The target was a bacterial UspA domain-containing protein.

Target sequence: MRKFMVVLDNSTECLNAMRFAAMRAQNTGARVEILAVIPPEEFNHWIGVGEIMREEARKRIEAHYEVFAKWMREKHGVDPELVIREGEIVPEILSQIRDDAEVDILVLGAATDRKGPGPLVTQLSKSSGSLDVPIVIVPGSLSKEQLEALS

Starting binder: GEESLEEKIAEIMELIFDVYDNSPDPAKARRLVRKLFEEMEELAEEDPTSETIKIFDAIEEFLRRFLRESR

Folding the sequences together gives this model.
Amino acid sequence: MRKFMVVLDNSTECLNAMRFAAMRAQNTGARVEILAVIPPEEFNHWIGVGEIMREEARKRIEAHYEVFAKWMREKHGVDPELVIREGEIVPEILSQIRDDAEVDILVLGAATDRKGPGPLVTQLSKSSGSLDVPIVIVPGSLSKEQLEALS
Amino acid sequence: GEESLEEKIAEIMELIFDVYDNSPDPAKARRLVRKLFEEMEELAEEDPTSETIKIFDAIEEFLRRFLRESR
């Protein structure tokens, strides 16, 4: 087991994916790779504005990453790495897994909404035949104690 | 304090997880959010570096979205 990949987005279900990956990496000696994807925005029509928007998105991602990284180091002894890609979220996840052979497992959080597990789980399950690694789907309803017991 | 900046940020993140874990209980979640904001304000006063402030702005924006969804 070399790396767990987690996807950093603005979802609350991302929180349990982060906790599970950190706990498992600590217990197995694996590393964590945090992937963030900057979507193509409608603002890309404007010369120069798209570059400013991408740089601001990158800075915001880096700030969020630093919070998770400091927490992972302090609480789990895991020093994650950040990868930032640009594009459509599912294609870029698939491309990063192909480009980084050290990624062995993709960890996703499932939303607790009645409408389903969230768009990322939904979209990646449709692409599962193209995926080169197993997916672990962590329910958003699991508490810290439940995650610890499963890690 | 004697805690390092990284230790304090990690404790703040643990409070965020506590808010998340207790979201089905609005009264408990609200108390945890208040405690979280108090801890963030204390750290911002003790260590007002530009990086600390940017990190806390990101956390605060996440929490404001979470509170809107929970109300």

All structures and outcomes here were predicted rather than measured, so experiments might disagree.

The first step, p.Ile55Met, left the modelled interface about as strong as before. Both side chains, on binder helix 3, rested against target Val67, suggesting that either hydrophobic shape could serve there. The starting design remained the current lead.

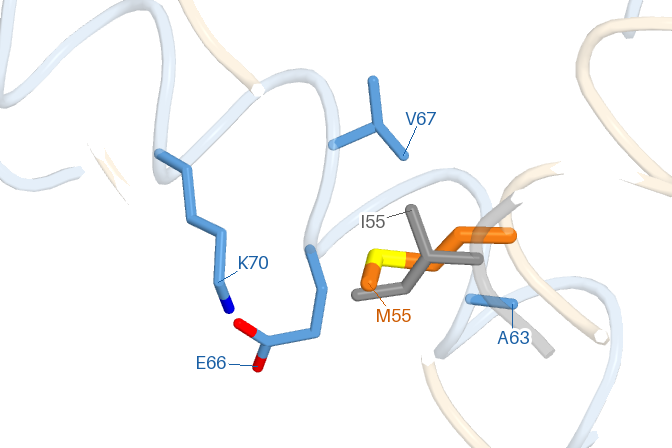
Binder p.Ile55Met, with the old side chain gray, the new one orange, and target Ala63, Glu66, Val67 and Lys70 blue. In every panel, a dashed line is a polar contact in that particular model; the text follows the consensus of the predictions, so the two can differ.

In the p.Asp21Met variant, predicted recognition of the target was far poorer. Asp21, on binder helix 1, had formed a salt bridge with target Arg19, which uncharged methionine could not supply. That loss was a plausible cause, although the variant could not be placed reliably on the target. Asp21 stayed.

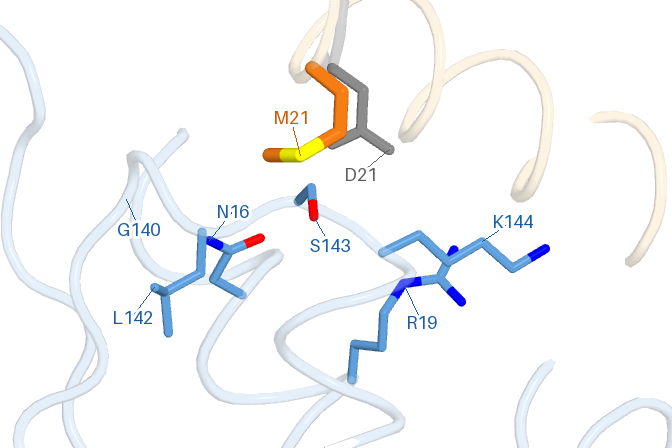
Binder p.Asp21Met near target Asn16, Arg19 and Lys144.

The pair p.Glu14Gly + p.Lys54Gln amounted to a large downgrade in predicted binding and was dropped. On helix 1, binder Glu14 had hydrogen-bonded to target Trp71, leaned on Trp71 and Lys75, and formed a salt bridge with Lys144. Glycine merely grazed Trp71. Binder position 54, on helix 3, only brushed target Ala63 either way, making helix-destabilizing glycine the likelier, though unproven, cause.

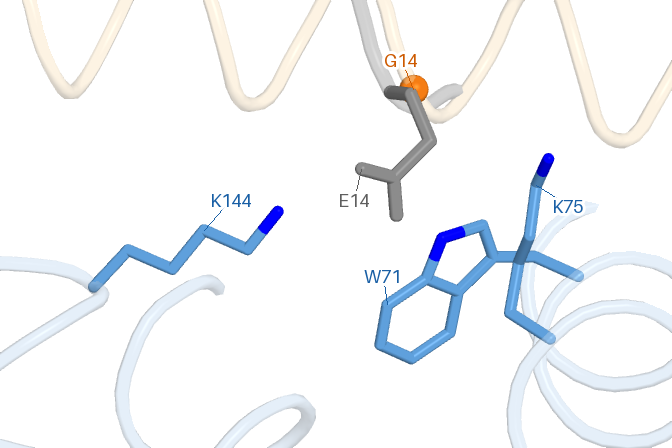
Binder p.Glu14Gly beside target Trp71, Lys75 and Lys144.

With p.Ser50Glu + p.Lys54Asp in place, the binder was predicted to bind more tightly and became the current lead. On helix 3, position 50 still lacked a stable partner and position 54 still skimmed target Ala63. Elsewhere, binder Glu6 gained packing against target Arg73, and binder Ala58 against Ala63. Added negative charge may have suited nearby target lysines, but the substituted residues' contacts did not explain the gain.

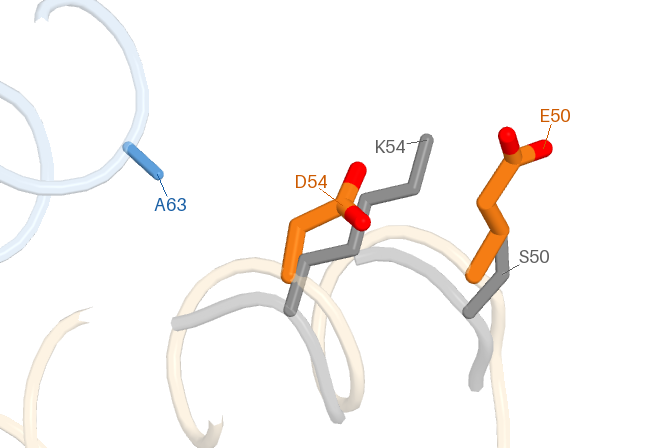
Binder p.Ser50Glu + p.Lys54Asp with target Ala63.

Put simply, p.Phe17Leu + p.Glu51Gln made the modelled binder stick far less tightly, and neither was kept. Binder Phe17, on helix 1, had nestled against target Leu15, Arg19 and Trp71, while binder Glu51, on helix 3, had paired with target Lys70. No dependable arrangement emerged for the variant. Losing the aromatic ring, the salt bridge or both could have been responsible.

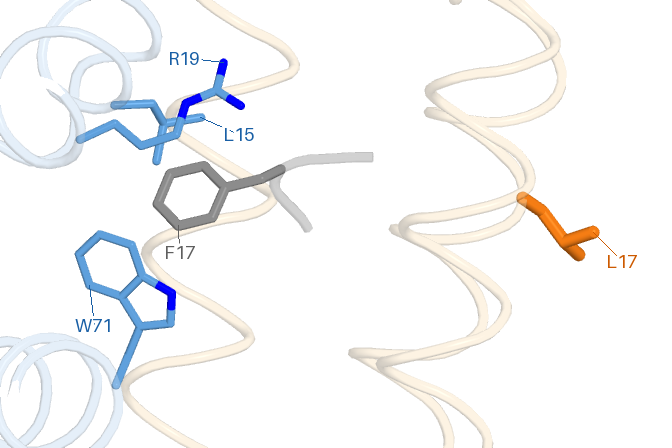
Binder p.Phe17Leu overlaid on the earlier pose, with target Leu15, Arg19 and Trp71.

The p.Phe66Ile variant showed greatly improved predicted binding and became the current lead. On binder helix 3, phenylalanine had lain against target Thr12, whereas isoleucine met target Leu15. A compact, branched side chain probably fitted that hydrophobic neighbour better, outweighing the loss of packing between binder Arg65 and target Asn10.

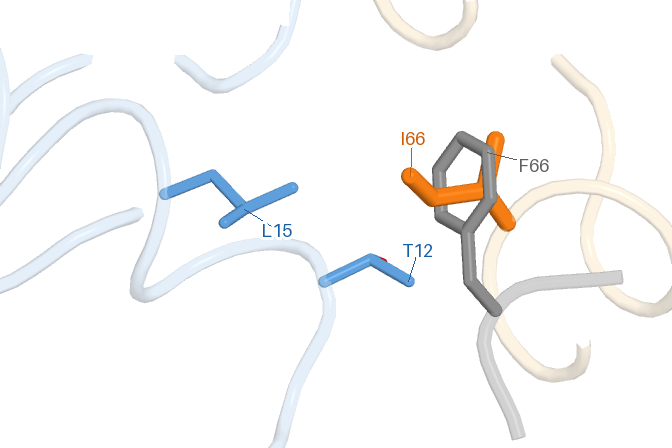
Binder p.Phe66Ile beside target Thr12 and Leu15.

According to the model, p.Ile66Asn greatly weakened the interface. Polar asparagine lost target Leu15 and found no lasting replacement, supporting the idea that this site preferred a hydrophobic group. The binder also shifted: its Tyr20 and Arg30 reached target Thr12, but its Glu51 and Ile55 let go of target Lys70. Ile66 was retained.

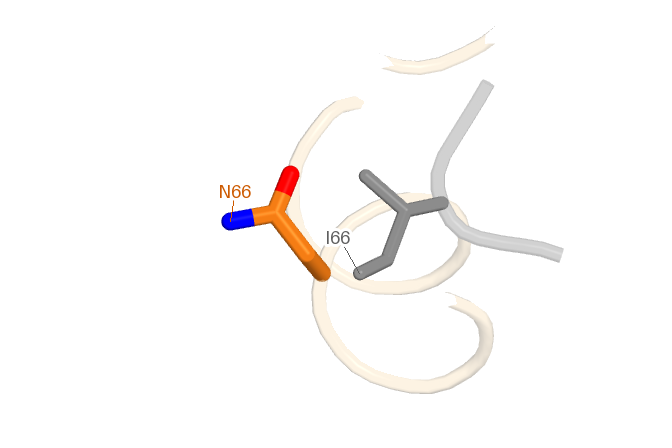
Binder p.Ile66Asn, with the old binder overlaid on the new pose.

In the p.Ala58Ser + p.Ile66Leu variant, computed recognition was poorer, so the current lead stood. On binder helix 3, Ser58 kept alanine's contacts with target Ala63 and His64 and added a hydrogen bond to His64, but binder Glu61 and Phe62 lost their hold on that histidine. Leu66 met target Thr12 instead of Leu15. Either substitution might have been costly, and an extra hydrogen bond guaranteed nothing.

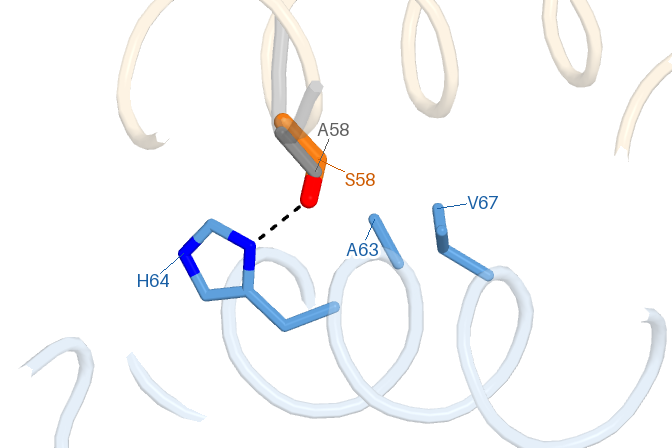
Binder p.Ala58Ser near target Ala63, His64 and Val67.

The substitution p.Phe17Ala counted as a downgrade to predicted binding and was discarded. Alanine scarcely reached target Leu15 and Arg19 and no longer met Trp71, which also lost its packing with binder Glu14. A methyl group was apparently too small to cover the surface that the ring had spanned.

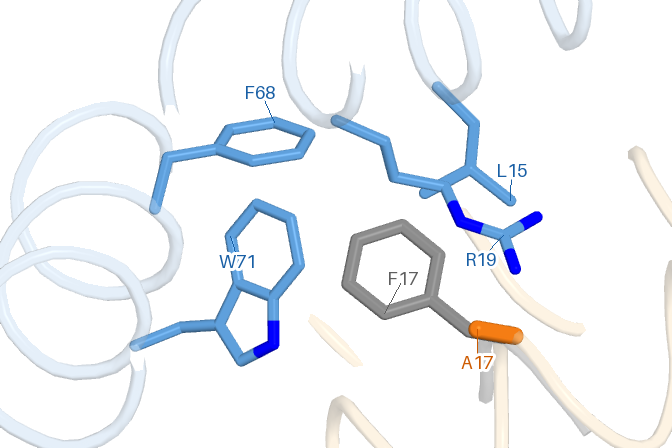
Binder p.Phe17Ala with target Leu15, Arg19, Phe68 and Trp71.

With p.Arg71Lys in place, the binder was expected to bind much as before. In the binder's terminal loop, arginine had hydrogen-bonded to the backbone of target Gly140. Lysine instead rested on target Ser141, near the similarly charged Arg19. This end seemed to accommodate either positive side chain, and the current lead kept arginine.

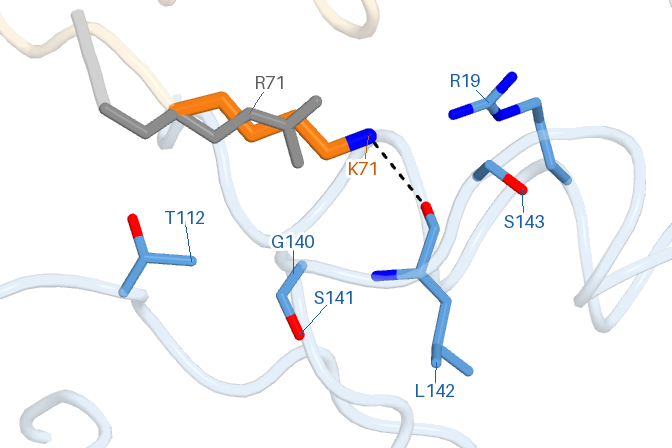
Binder p.Arg71Lys near target Arg19, Gly140 and Ser141.

In short, p.Ala10Leu + p.Arg71Met made the predicted grip much looser, and both were set aside. On binder helix 1, Ala10 had fitted against target Glu74 and Lys75. Leucine kept only Glu74, and binder Glu11 lost its salt bridge to Lys75. Binder Met71 gave up the hydrogen bond to target Gly140 without a steady substitute. Crowding, the loosened terminus or both may have mattered.

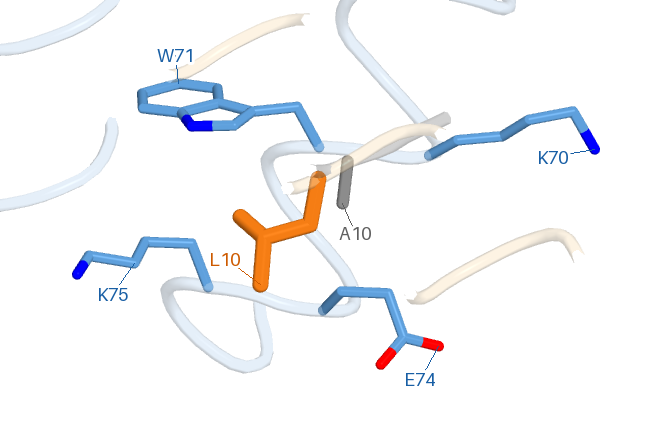
Binder p.Ala10Leu beside target Lys70, Trp71, Glu74 and Lys75.

The p.Glu61Gly + p.Phe62Tyr variant showed essentially unchanged predicted binding and was not carried forward. On binder helix 3, glycine forfeited a salt bridge to target Arg60 and a hydrogen bond to His64. Tyrosine preserved the ring's contacts with target Asn10, Leu15, His64 and Phe68, lost Cys14, and hydrogen-bonded to the Asp9 backbone. Gains and losses may have cancelled.

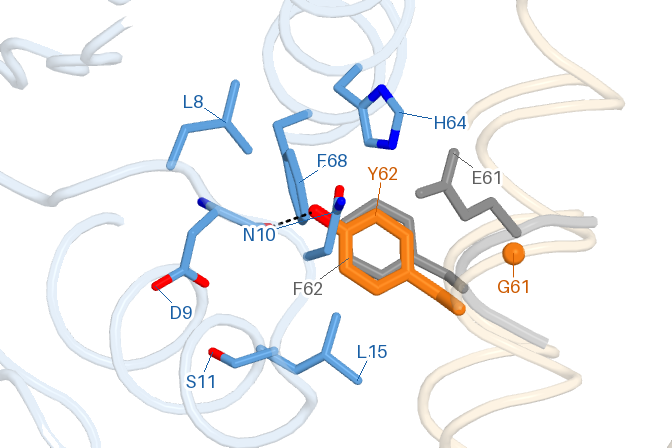
Binder p.Glu61Gly + p.Phe62Tyr with target Asp9, Asn10, Leu15, His64 and Phe68.

The model indicated that p.Ile55Met + p.Phe62Met strengthened the interface, making this variant the current lead. Binder Met55 kept target Val67 and Lys70 and added Glu66. Binder Met62 retained target His64 and Phe68, exchanging Asn10, Cys14 and Leu15 for Val67. Binder Leu5 and Ile9 also gained target Lys70 and Val67, respectively. Flexible methionines may have let both binder helices settle around Val67. Although p.Ile55Met alone had been neutral, that was in an earlier background, so the credit belonged to the pair.

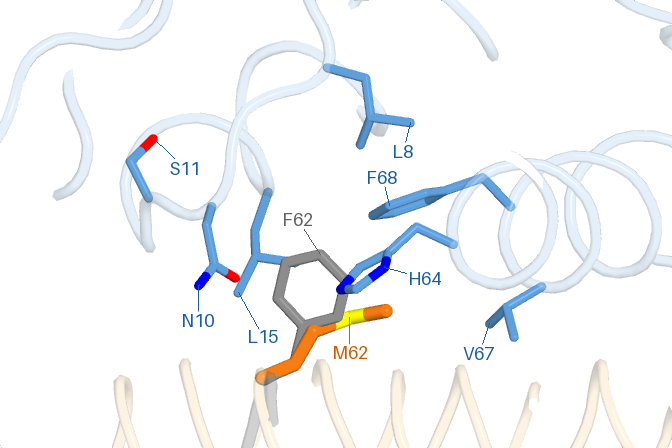
Binder p.Phe62Met near target Leu15, His64, Val67 and Phe68.

In the p.Ala10Asp variant, predicted recognition was about the same, and Ala10 stayed. Aspartate kept the contacts with target Glu74 and Lys75 and formed a salt bridge to the latter. However, it sat near Glu74's negative charge, and binder Glu11 lost its own bridge to Lys75, so the new attraction probably just replaced an old one.

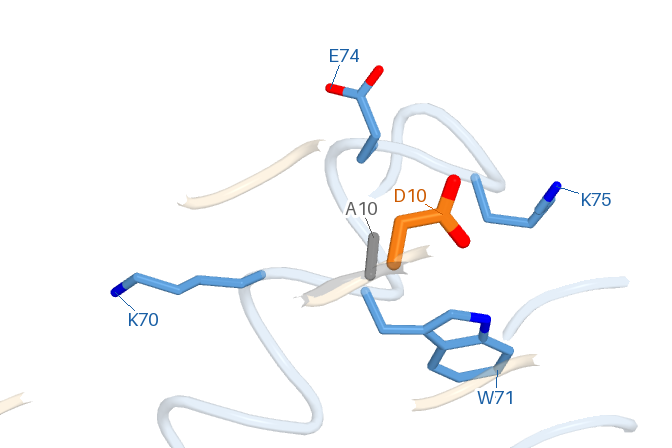
Binder p.Ala10Asp beside target Glu74 and Lys75.

The substitution p.Glu50Tyr was roughly neutral for predicted binding and was not kept. In the current lead, binder Glu50 had come to form a salt bridge with target Lys59, whereas tyrosine found no consistent partner. That bridge apparently contributed little, as is common for charge pairs exposed to water.

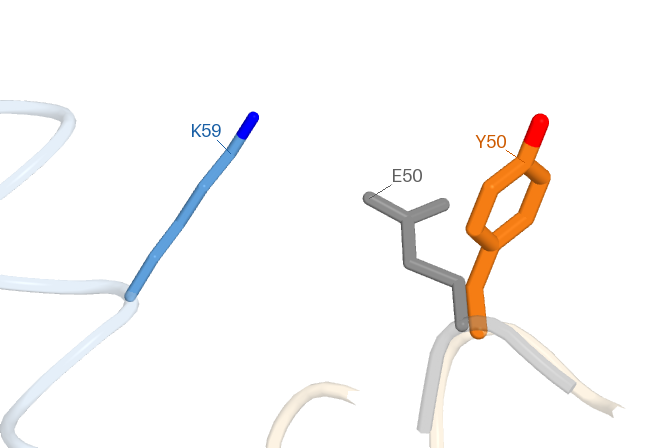
Binder p.Glu50Tyr with target Lys59.

With p.Glu14Ile + p.Asp21Glu in place, the binder was predicted to bind far more loosely, and the current lead stood. Isoleucine could not reproduce binder Glu14's polar bonds to target Trp71 and Lys144. Glutamate kept binder Asp21's charge, but its extra length might have disturbed the links to target Arg19 and the Lys144 backbone. The variant's placement was too uncertain to confirm either explanation.

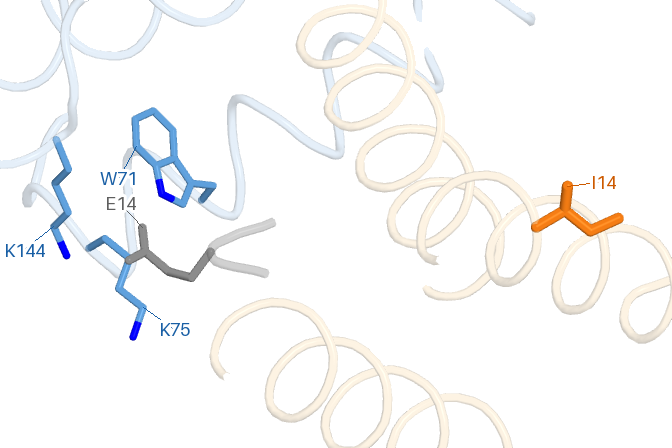
Binder p.Glu14Ile overlaid on the earlier pose, with target Trp71, Lys75 and Lys144.

The best design overall carried p.Ser50Glu + p.Lys54Asp + p.Ile55Met + p.Phe62Met + p.Phe66Ile. Its interface was confidently modelled, and its predicted binding was far better than the starting binder's.

Final binder: GEESLEEKIAEIMELIFDVYDNSPDPAKARRLVRKLFEEMEELAEEDPTEETIDMFDAIEEMLRRILRESR

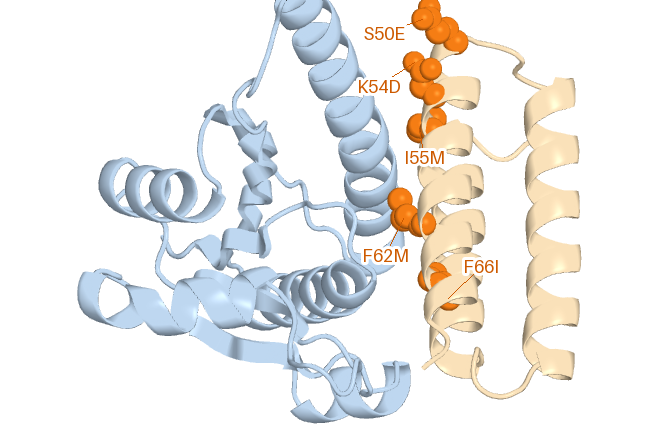
The final complex, with the target pale blue, the binder pale orange, and side chains differing from the start as orange spheres.

For this target, the predictions favored hydrophobic coverage of its Leu15, Val67, Phe68 and Trp71. On the binder, that meant a large aromatic at position 17, isoleucine at 66, and methionines together at 55 and 62, alongside the untested Ile9, Met13 and Ile59. Around this core, they favored binder Asp21 facing target Arg19 and, less directly, binder Glu14 facing target Trp71 and Lys144. Acidic residues at binder positions 50 and 54 helped jointly, although Glu50 later appeared replaceable. Binder position 10 accepted alanine or aspartate, and position 71 arginine or lysine.

The predictions argued against shrinking binder Phe17, putting polar asparagine at 66, or exchanging Asp21's charge for a hydrophobic side chain. Removing Glu14, or placing leucine at 10 and methionine at 71, also looked risky, though those warnings rested only on paired substitutions.